# Reading a minibinder's interface with shikimate kinase

Let's begin with the surface of shikimate kinase that our binder covered. It was a patchwork of helices and loops, with hydrophobic side chains lying among charged ones.

Here was the target sequence: MQTEQVRNIVLVGFMASGKSSVSRALSRRCRWPRVDVDDEILARAGKPIADIFRDSGEEAFRELERSVVRDLCVGSGRIIAAGGGSFIDEESRSAMLTGGTVFYLSTTPETIHKRVTKGHPNAPVRPLLAGGDPLERIKELLAQRGPAYAQAHHTVETDNLSPVRVAESILKICGPGLGKNTRSNK

And here was the starting design, a 65-residue helical minibinder: MSRVLQAAMAPGLPNSIESFLAFAQSAARRHPDATDEELLEHMIENVKNPKVRKHLEKLLEELRQ

Folding the sequences together gives this model.
């Protein structure tokens, strides 16, 4: 099988799709450094995304996100875990598609709903998610985002797979030799 | 609580859901005993962007009806 040079591995997907876990598993297996776009935004702003949104709103957050995505995607040899909404932004999407091989982590609305309602890491936000019909809202948002996610180079279905199994699937698509080219970007 | 989730998923703000949820979760952590109305009031008081504030105020008005 002929393999193209993979410049960066970029993971995109809706919230709770496993981007962080899969990117960590990829990094361990191919020895490429891992970068999380949200962590880079925090580092540049000096404050959490919640505070950026609170103080300066959505447009300011998106400007920072675009800048981070552009800068990361001009390099090579990285695993980039992109924020949930970043691939919806046309400028960020274009930078990712040009700067790497983009994998959409496709997770069913039912699985997203389960993860969002059960796996809260810090303060309990369970009451915020319990009202109305959140599953139908997730379905609507995923359908709305569908045209953007369809532009990814590859789609990997993640339901019923561990993060390790998803990472193995991604590496098979990239080919065995691609992970050995990591030194150029450190 | 359902009203805050509905605001986070409202049409016209598809790119903002993740950052809005981060903001709402941060507010909920700071005010764990707040009712939905109280939580929205805290969020309105702390948001500086006028478009976001206007959306929250509309949600608060709907909640009170």
């Amino acid at each position: 099988m002929q393999t193209e040079q993979v410049r960066n591995i970029v993971l995109v997907g809706f919230m709770a799709s496993g981007k962080s876990s899969v990117s960590r598993a990829l990094s361990r297996r191919c020895r490429w450094p891992r970068v999380d776009v949200d962590d880079e935004i925090l580092a540049r702003a000096g404050k959490p995304i919640a505070d950026i949104f609170r103080d300066s709103g959505e447009e300011a957050f998106r400007e920072l996100e675009r800048s981070v995505v552009r800068d990361l995607c001009v390099g090579s040899g990285r695993i980039i875990a992109a924020g949930g909404g970043s691939f919806i932004d046309e400028e960020s999407r274009s930078a990712m598609l040009t700067g790497g091989t983009v994998f959409y982590l496709s997770t069913t609305p039912e699985t997203i709903h389960k993860r969002v309602t059960k796996g809260h890491p810090n303060a309990p936000v369970r009451p915020l998610l319990a009202g109305g019909d959140p599953l139908e809202r997730i379905k609507e948002l995923l359908a709305q985002r569908g045209p953007a996610y369809a532009q990814a180079h590859h789609t990997v279905e993640t339901d019923n797979l561990s993060p390790v199994r998803v990472a193995e699937s991604i590496l098979k698509i990239c080919g065995p030799g691609l992970g050995k080219n990591t030194r150029s970007n450190k | 609580m359902s009203r805050v989730l509905q605001a986070a998923m409202a049409p016209g703000l598809p790119n903002s859901i993740e950052s809005f949820l981060a903001f709402a979760q941060s507010a909920a952590r700071r005010h764990p005993d707040a009712t939905d109305e109280e939580l929205l009031e805290h969020m309105i008081e702390n948001v500086k962007n006028p478009k976001v504030r206007k959306h929250l105020e509309k949600l608060l008005e709907e909640l009170r009806q």

Every structure and outcome that follows was predicted by a model, and none was checked at the bench. Each mutant carried one mutation in the binder and was compared with the baseline, meaning the best design up to that point.

## Helix 2 and the segments before it

We began with S19P, in helix 2, and it scored above the starting design. The start could not be placed reliably on the target, whereas P19 settled against the target's F53 and F61. Proline's nonpolar ring probably suited those aromatics better than a serine hydroxyl, and near the beginning of a helix its rigidity tends to cost little. This mutant became the baseline.

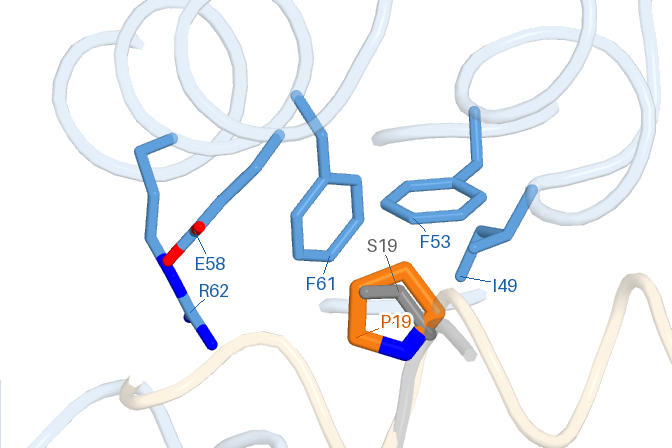
S19P near target F53 and F61, with the old side chain gray, the new one orange and target residues blue. These views use one predicted model apiece and draw its polar contacts as dashes; the text follows the consensus of the predictions, so the two can differ.

One turn along the helix, F23M scored far below the baseline. The binder's F23 had rested against target F53 and R54, and with methionine the binding mode became uncertain. A flexible chain, though hydrophobic, apparently could not replace a flat ring.

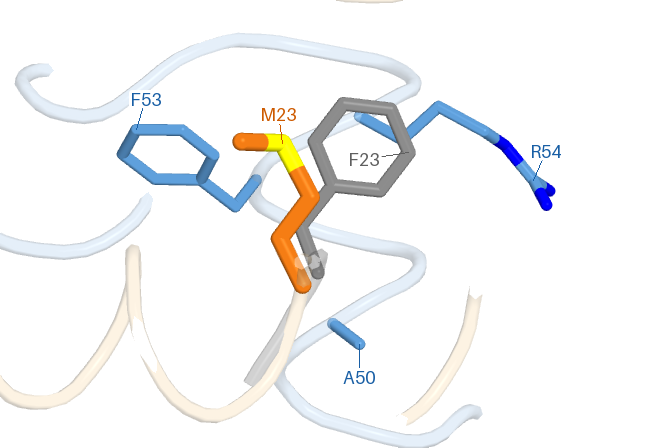
F23M beside target A50, F53 and R54.

L21F, also in helix 2, scored about level with the baseline. Leucine had contacted target L128, while phenylalanine reached target M15 and V116. It looked like an even trade of hydrophobic contacts, and L21 stayed.

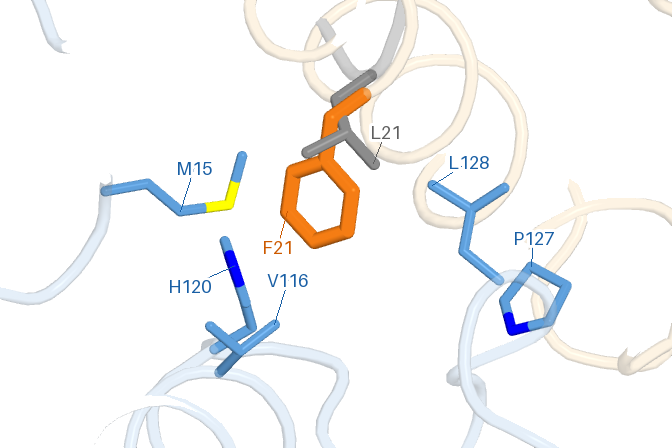
L21F among target M15, V116 and L128.

In the loop before helix 2, P14K was expected to reduce affinity sharply. Proline had only grazed target E58, yet the lysine mutant had no dependable placement. So slight a contact hardly explained the loss; perhaps proline had held the loop in shape.

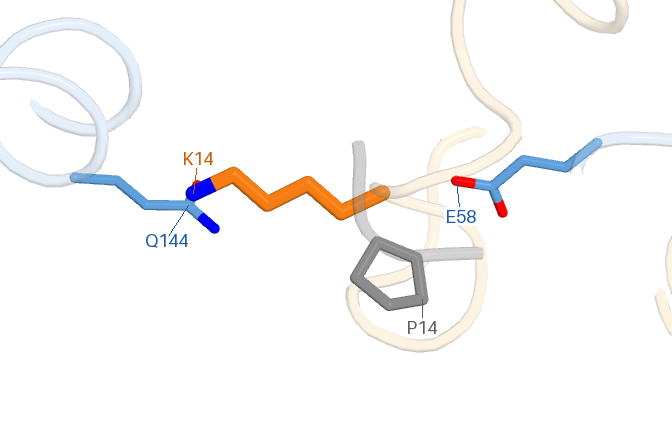
P14K laid onto the earlier pose, with target E58 and Q144.

Back in helix 2, I17L scored far below the baseline. Isoleucine had packed against target L141, and leucine left the model unsure where the binder sat. The two are isomers, so I would infer that the position of the branch mattered here.

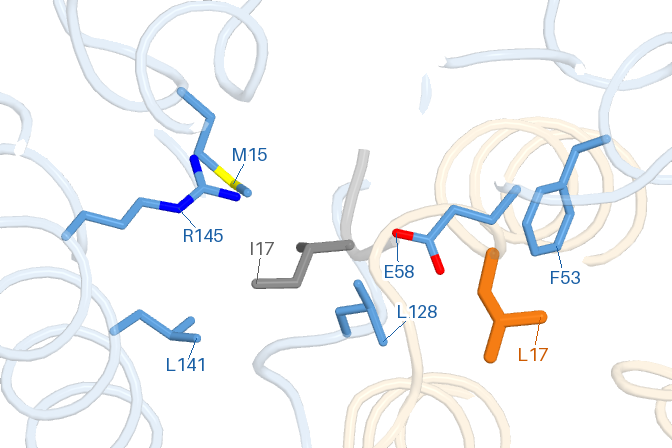
I17L overlaid on the earlier pose, with target M15, L141 and R145.

For F23Q, the expectation was greatly reduced affinity. The ring's contacts with target F53 and R54 gave way to an unresolved complex. A polar replacement had now fared like a nonpolar one, which pointed to aromatic shape.

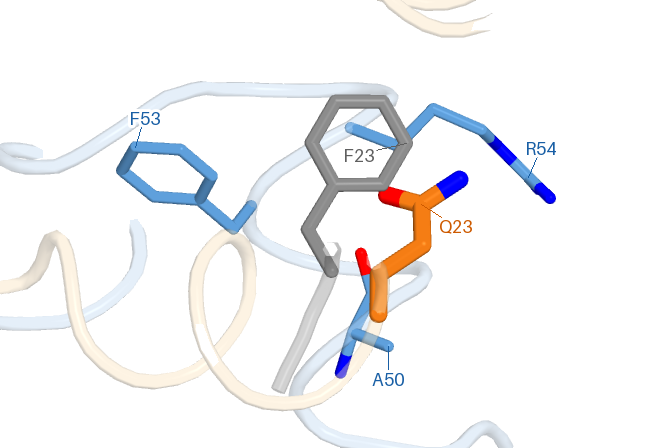
F23Q placed on the earlier pose, beside target A50, F53 and R54.

Over in helix 1, L5K scored far below the baseline. Leucine had lain against P127 and L128 in a target loop, and with lysine no clear arrangement emerged. Putting a charge into that hydrophobic contact was probably costly. The baseline still carried only S19P.

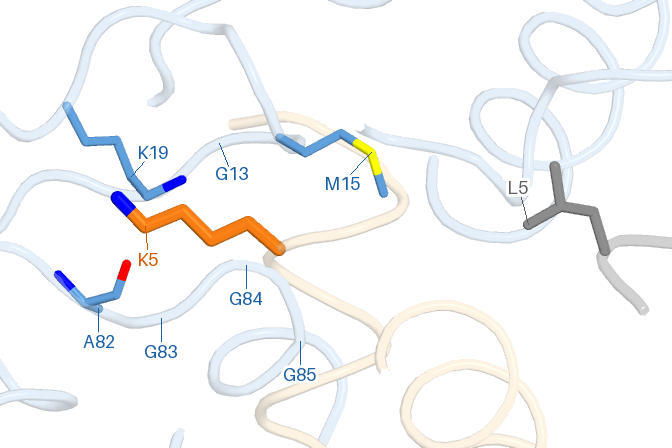
L5K laid onto the earlier pose, with target M15, K19 and G84.

## Around the target's F53, R54 and E58

N46E, in the binder's helix 3, was expected to enhance affinity. Both asparagine and glutamate merely brushed target R54, but the binder shifted, and its K48 gained a salt bridge to target D55. The benefit may have come from that repositioning, or from placing a negative charge near arginine. N46E joined the baseline.

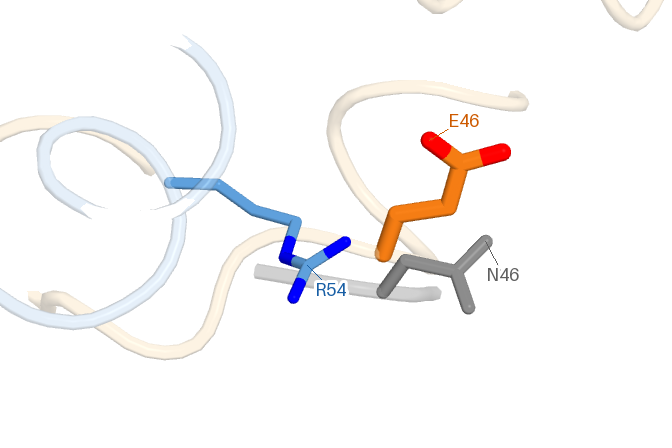
N46E next to target R54.

S16A, in helix 2, left the predicted affinity essentially unchanged. Serine had touched target F53 and E58, hydrogen bonding to E58 through both side chain and backbone. Alanine kept only the packing against E58. Those bonds seemed to offer little net benefit, perhaps because water could replace them. S16 was retained.

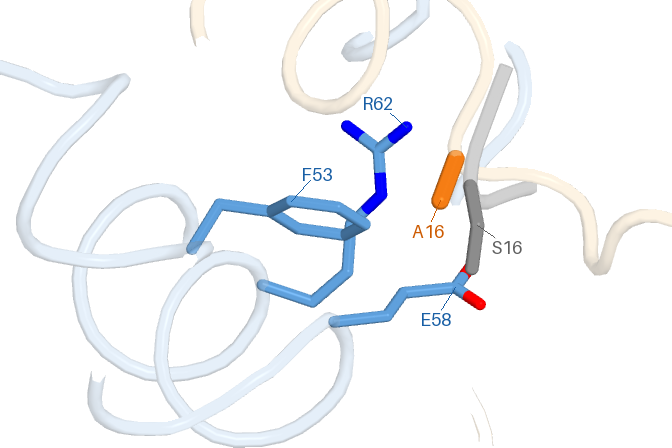
S16A with target F53, E58 and R62.

H31D, in the loop after helix 2, scored far below the baseline. Histidine had made glancing contact with target R126; aspartate found no stable partner, and the bridge from binder K48 to target D55 disappeared. These changes did not readily explain so large a drop. Notice, though, that a nearby arginine was no guarantee that an acid would help.

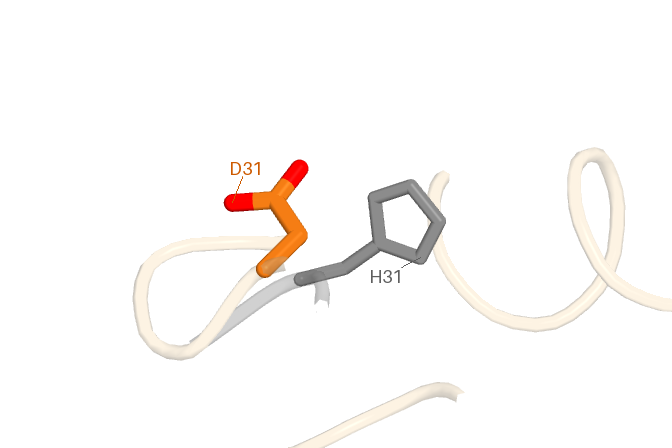
H31D, with no target residue close enough to be drawn.

With F20R, in helix 2, the design scored below the baseline. Both side chains packed against target F53, although the binder moved. Arginine's flexible, charged chain was presumably a poorer partner for that ring than another phenylalanine.

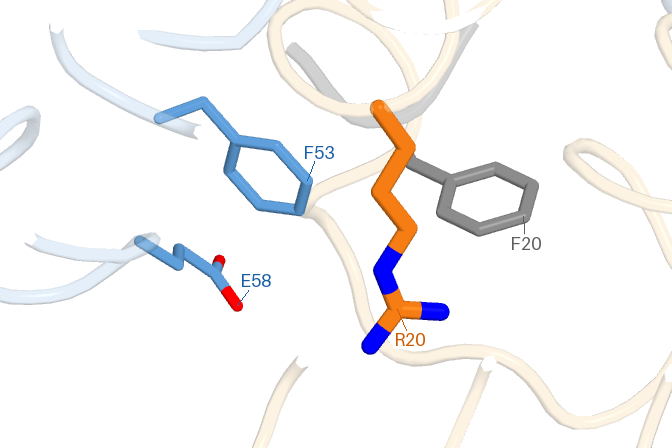
F20R beside target F53 and E58.

L13V, in the loop before helix 2, scored on a par with the baseline. Leucine had lightly touched target F53 and E58. Valine packed against E58, while binder S16 lost a hydrogen bond to that residue. The changes may have offset each other, and L13 stayed.

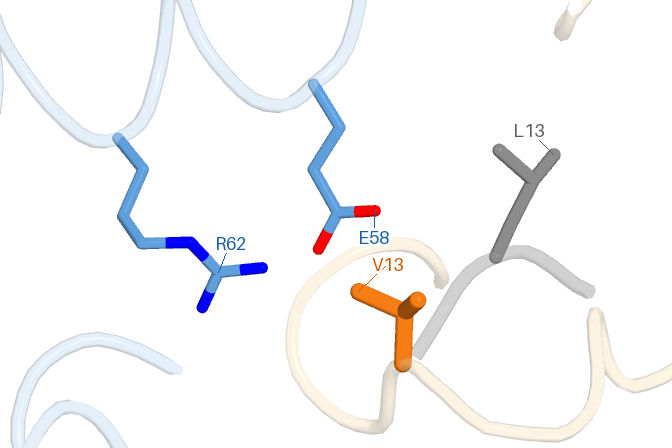
L13V near target E58 and R62, with the old binder laid onto the new pose.

## The loop after helix 3

N49T made no appreciable difference to predicted affinity. Asparagine had formed a backbone-to-backbone hydrogen bond with target R54, bonded to the backbone of target S56, and packed against S56 and G57. Threonine kept just the packing against S56, suggesting that the rest was dispensable here. The mutation was not carried forward.

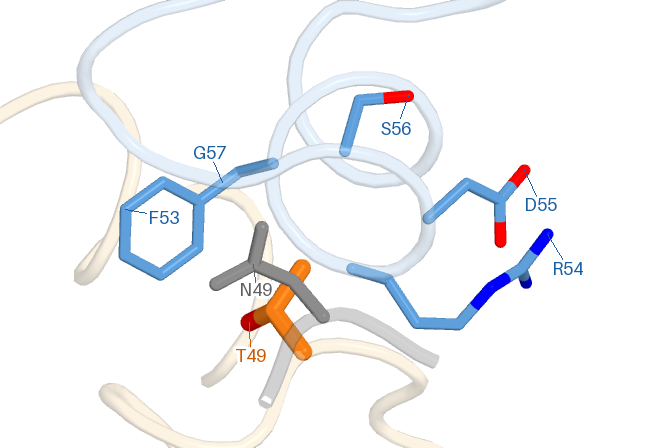
N49T alongside target R54, S56 and G57.

Next came V47Q, which scored roughly even with the baseline. Like valine, glutamine lay against target R54, and it added a hydrogen bond to the backbone of target F53. As the pose shifted, binder E46 packed against R54, but binder N49 lost its backbone bond to it. Gains and losses apparently balanced, so the baseline stood.

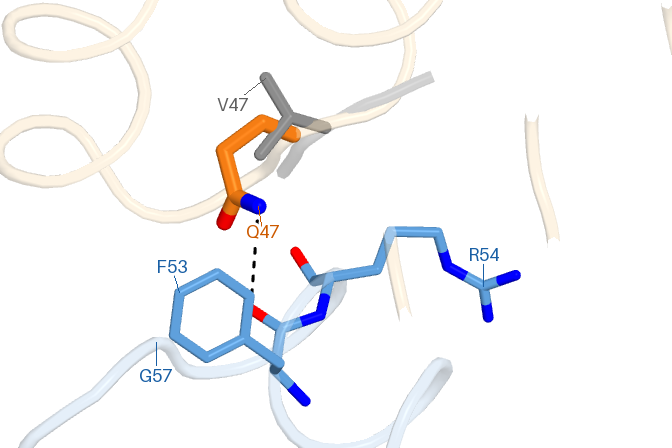
V47Q with target F53, R54 and G57.

At the same position, V47T scored above the baseline. Threonine preserved valine's packing against target R54 and added a hydrogen bond to that residue's backbone. The binder moved, giving up its K48 salt bridge to target D55 and its N49 backbone bond to R54.

Why did threonine help when glutamine had not? Both added a hydrogen bond, but threonine also kept valine's compact, branched shape, which may have made the difference. V47T entered the baseline alongside S19P and N46E.

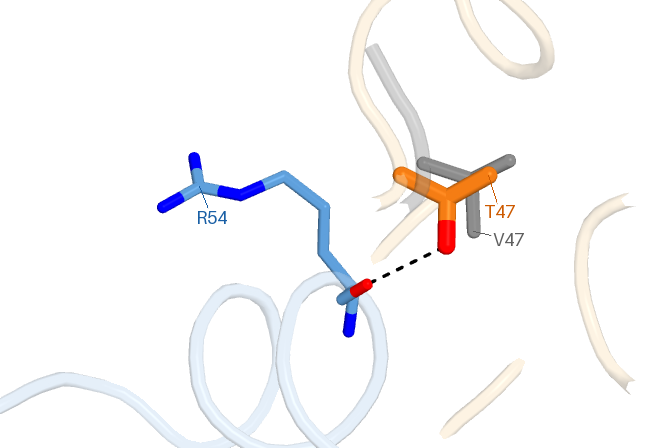
V47T against target R54.

## Helices 1 and 2

A7I, in helix 1, was expected to enhance affinity. Neither alanine nor isoleucine made lasting contact with the target, but the pose changed. Binder L5 gained contact with target V116, and binder M9 with target I138, while binder N15 and S16 lost packing against target I88 and E58, respectively. The effect looked indirect, with the larger side chain perhaps reseating helix 1. A7I was carried forward.

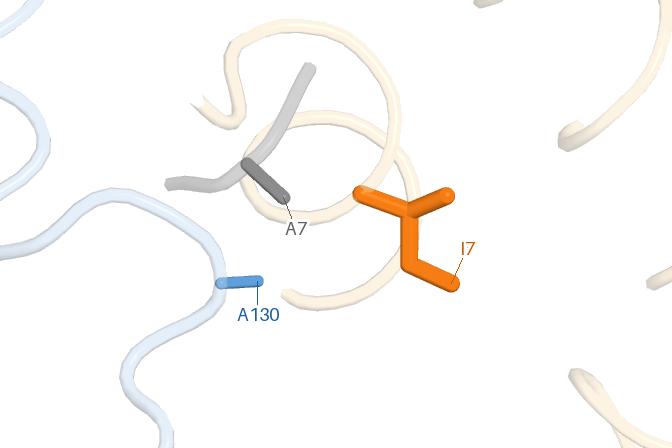
A7I near target A130, with the old binder laid onto the new pose.

F23R, in helix 2, scored far below that baseline. Phenylalanine had still been lying against target F53 and R54, and the arginine mutant could not be docked convincingly. Repulsion from R54 may have contributed, but the missing ring was what all three replacements shared.

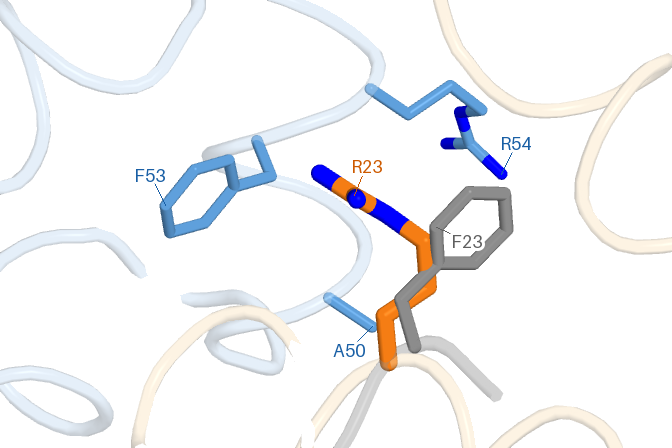
F23R beside target A50, F53 and R54.

## The whole interface

The best design overall was A7I+S19P+N46E+V47T. It scored far above the start and had a confidently predicted interface.

This was its sequence: MSRVLQIAMAPGLPNSIEPFLAFAQSAARRHPDATDEELLEHMIEETKNPKVRKHLEKLLEELRQ

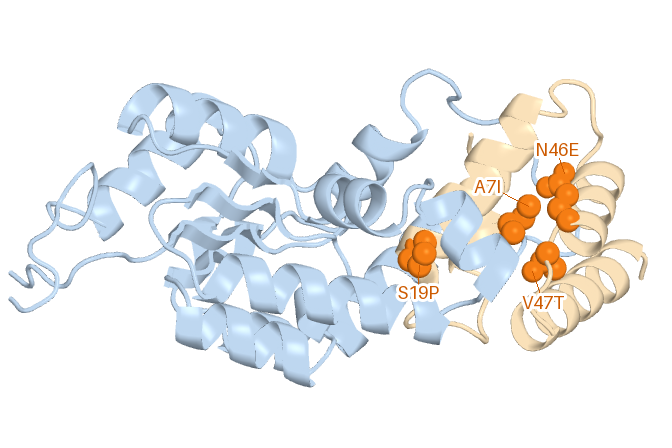
The final complex, with the target pale blue, the binder pale orange and side chains that differ from the start as orange spheres.

So what did this target want from a binder? Above all, the predictions favored nonpolar rings around target F53: proline at binder position 19 and phenylalanine at 20 and 23. They also favored binder I17 against target L141, and leucine at binder position 5, which ended up against target V116. Position 21 accepted either leucine or phenylalanine.

Near target R54, the predictions preferred glutamate at binder position 46 and a small, branched hydrogen bonder, threonine, at 47. The hydrogen bonds of binder S16 and N49 appeared to matter less. Binder I7, P14 and H31 were favored despite little or no direct contact, so such positions could not be assumed free to change.

The changes to avoid, according to these predictions, were removing the ring at binder position 23, moving the branch at 17, and introducing the charged residues tried at 5, 14, 20 and 31.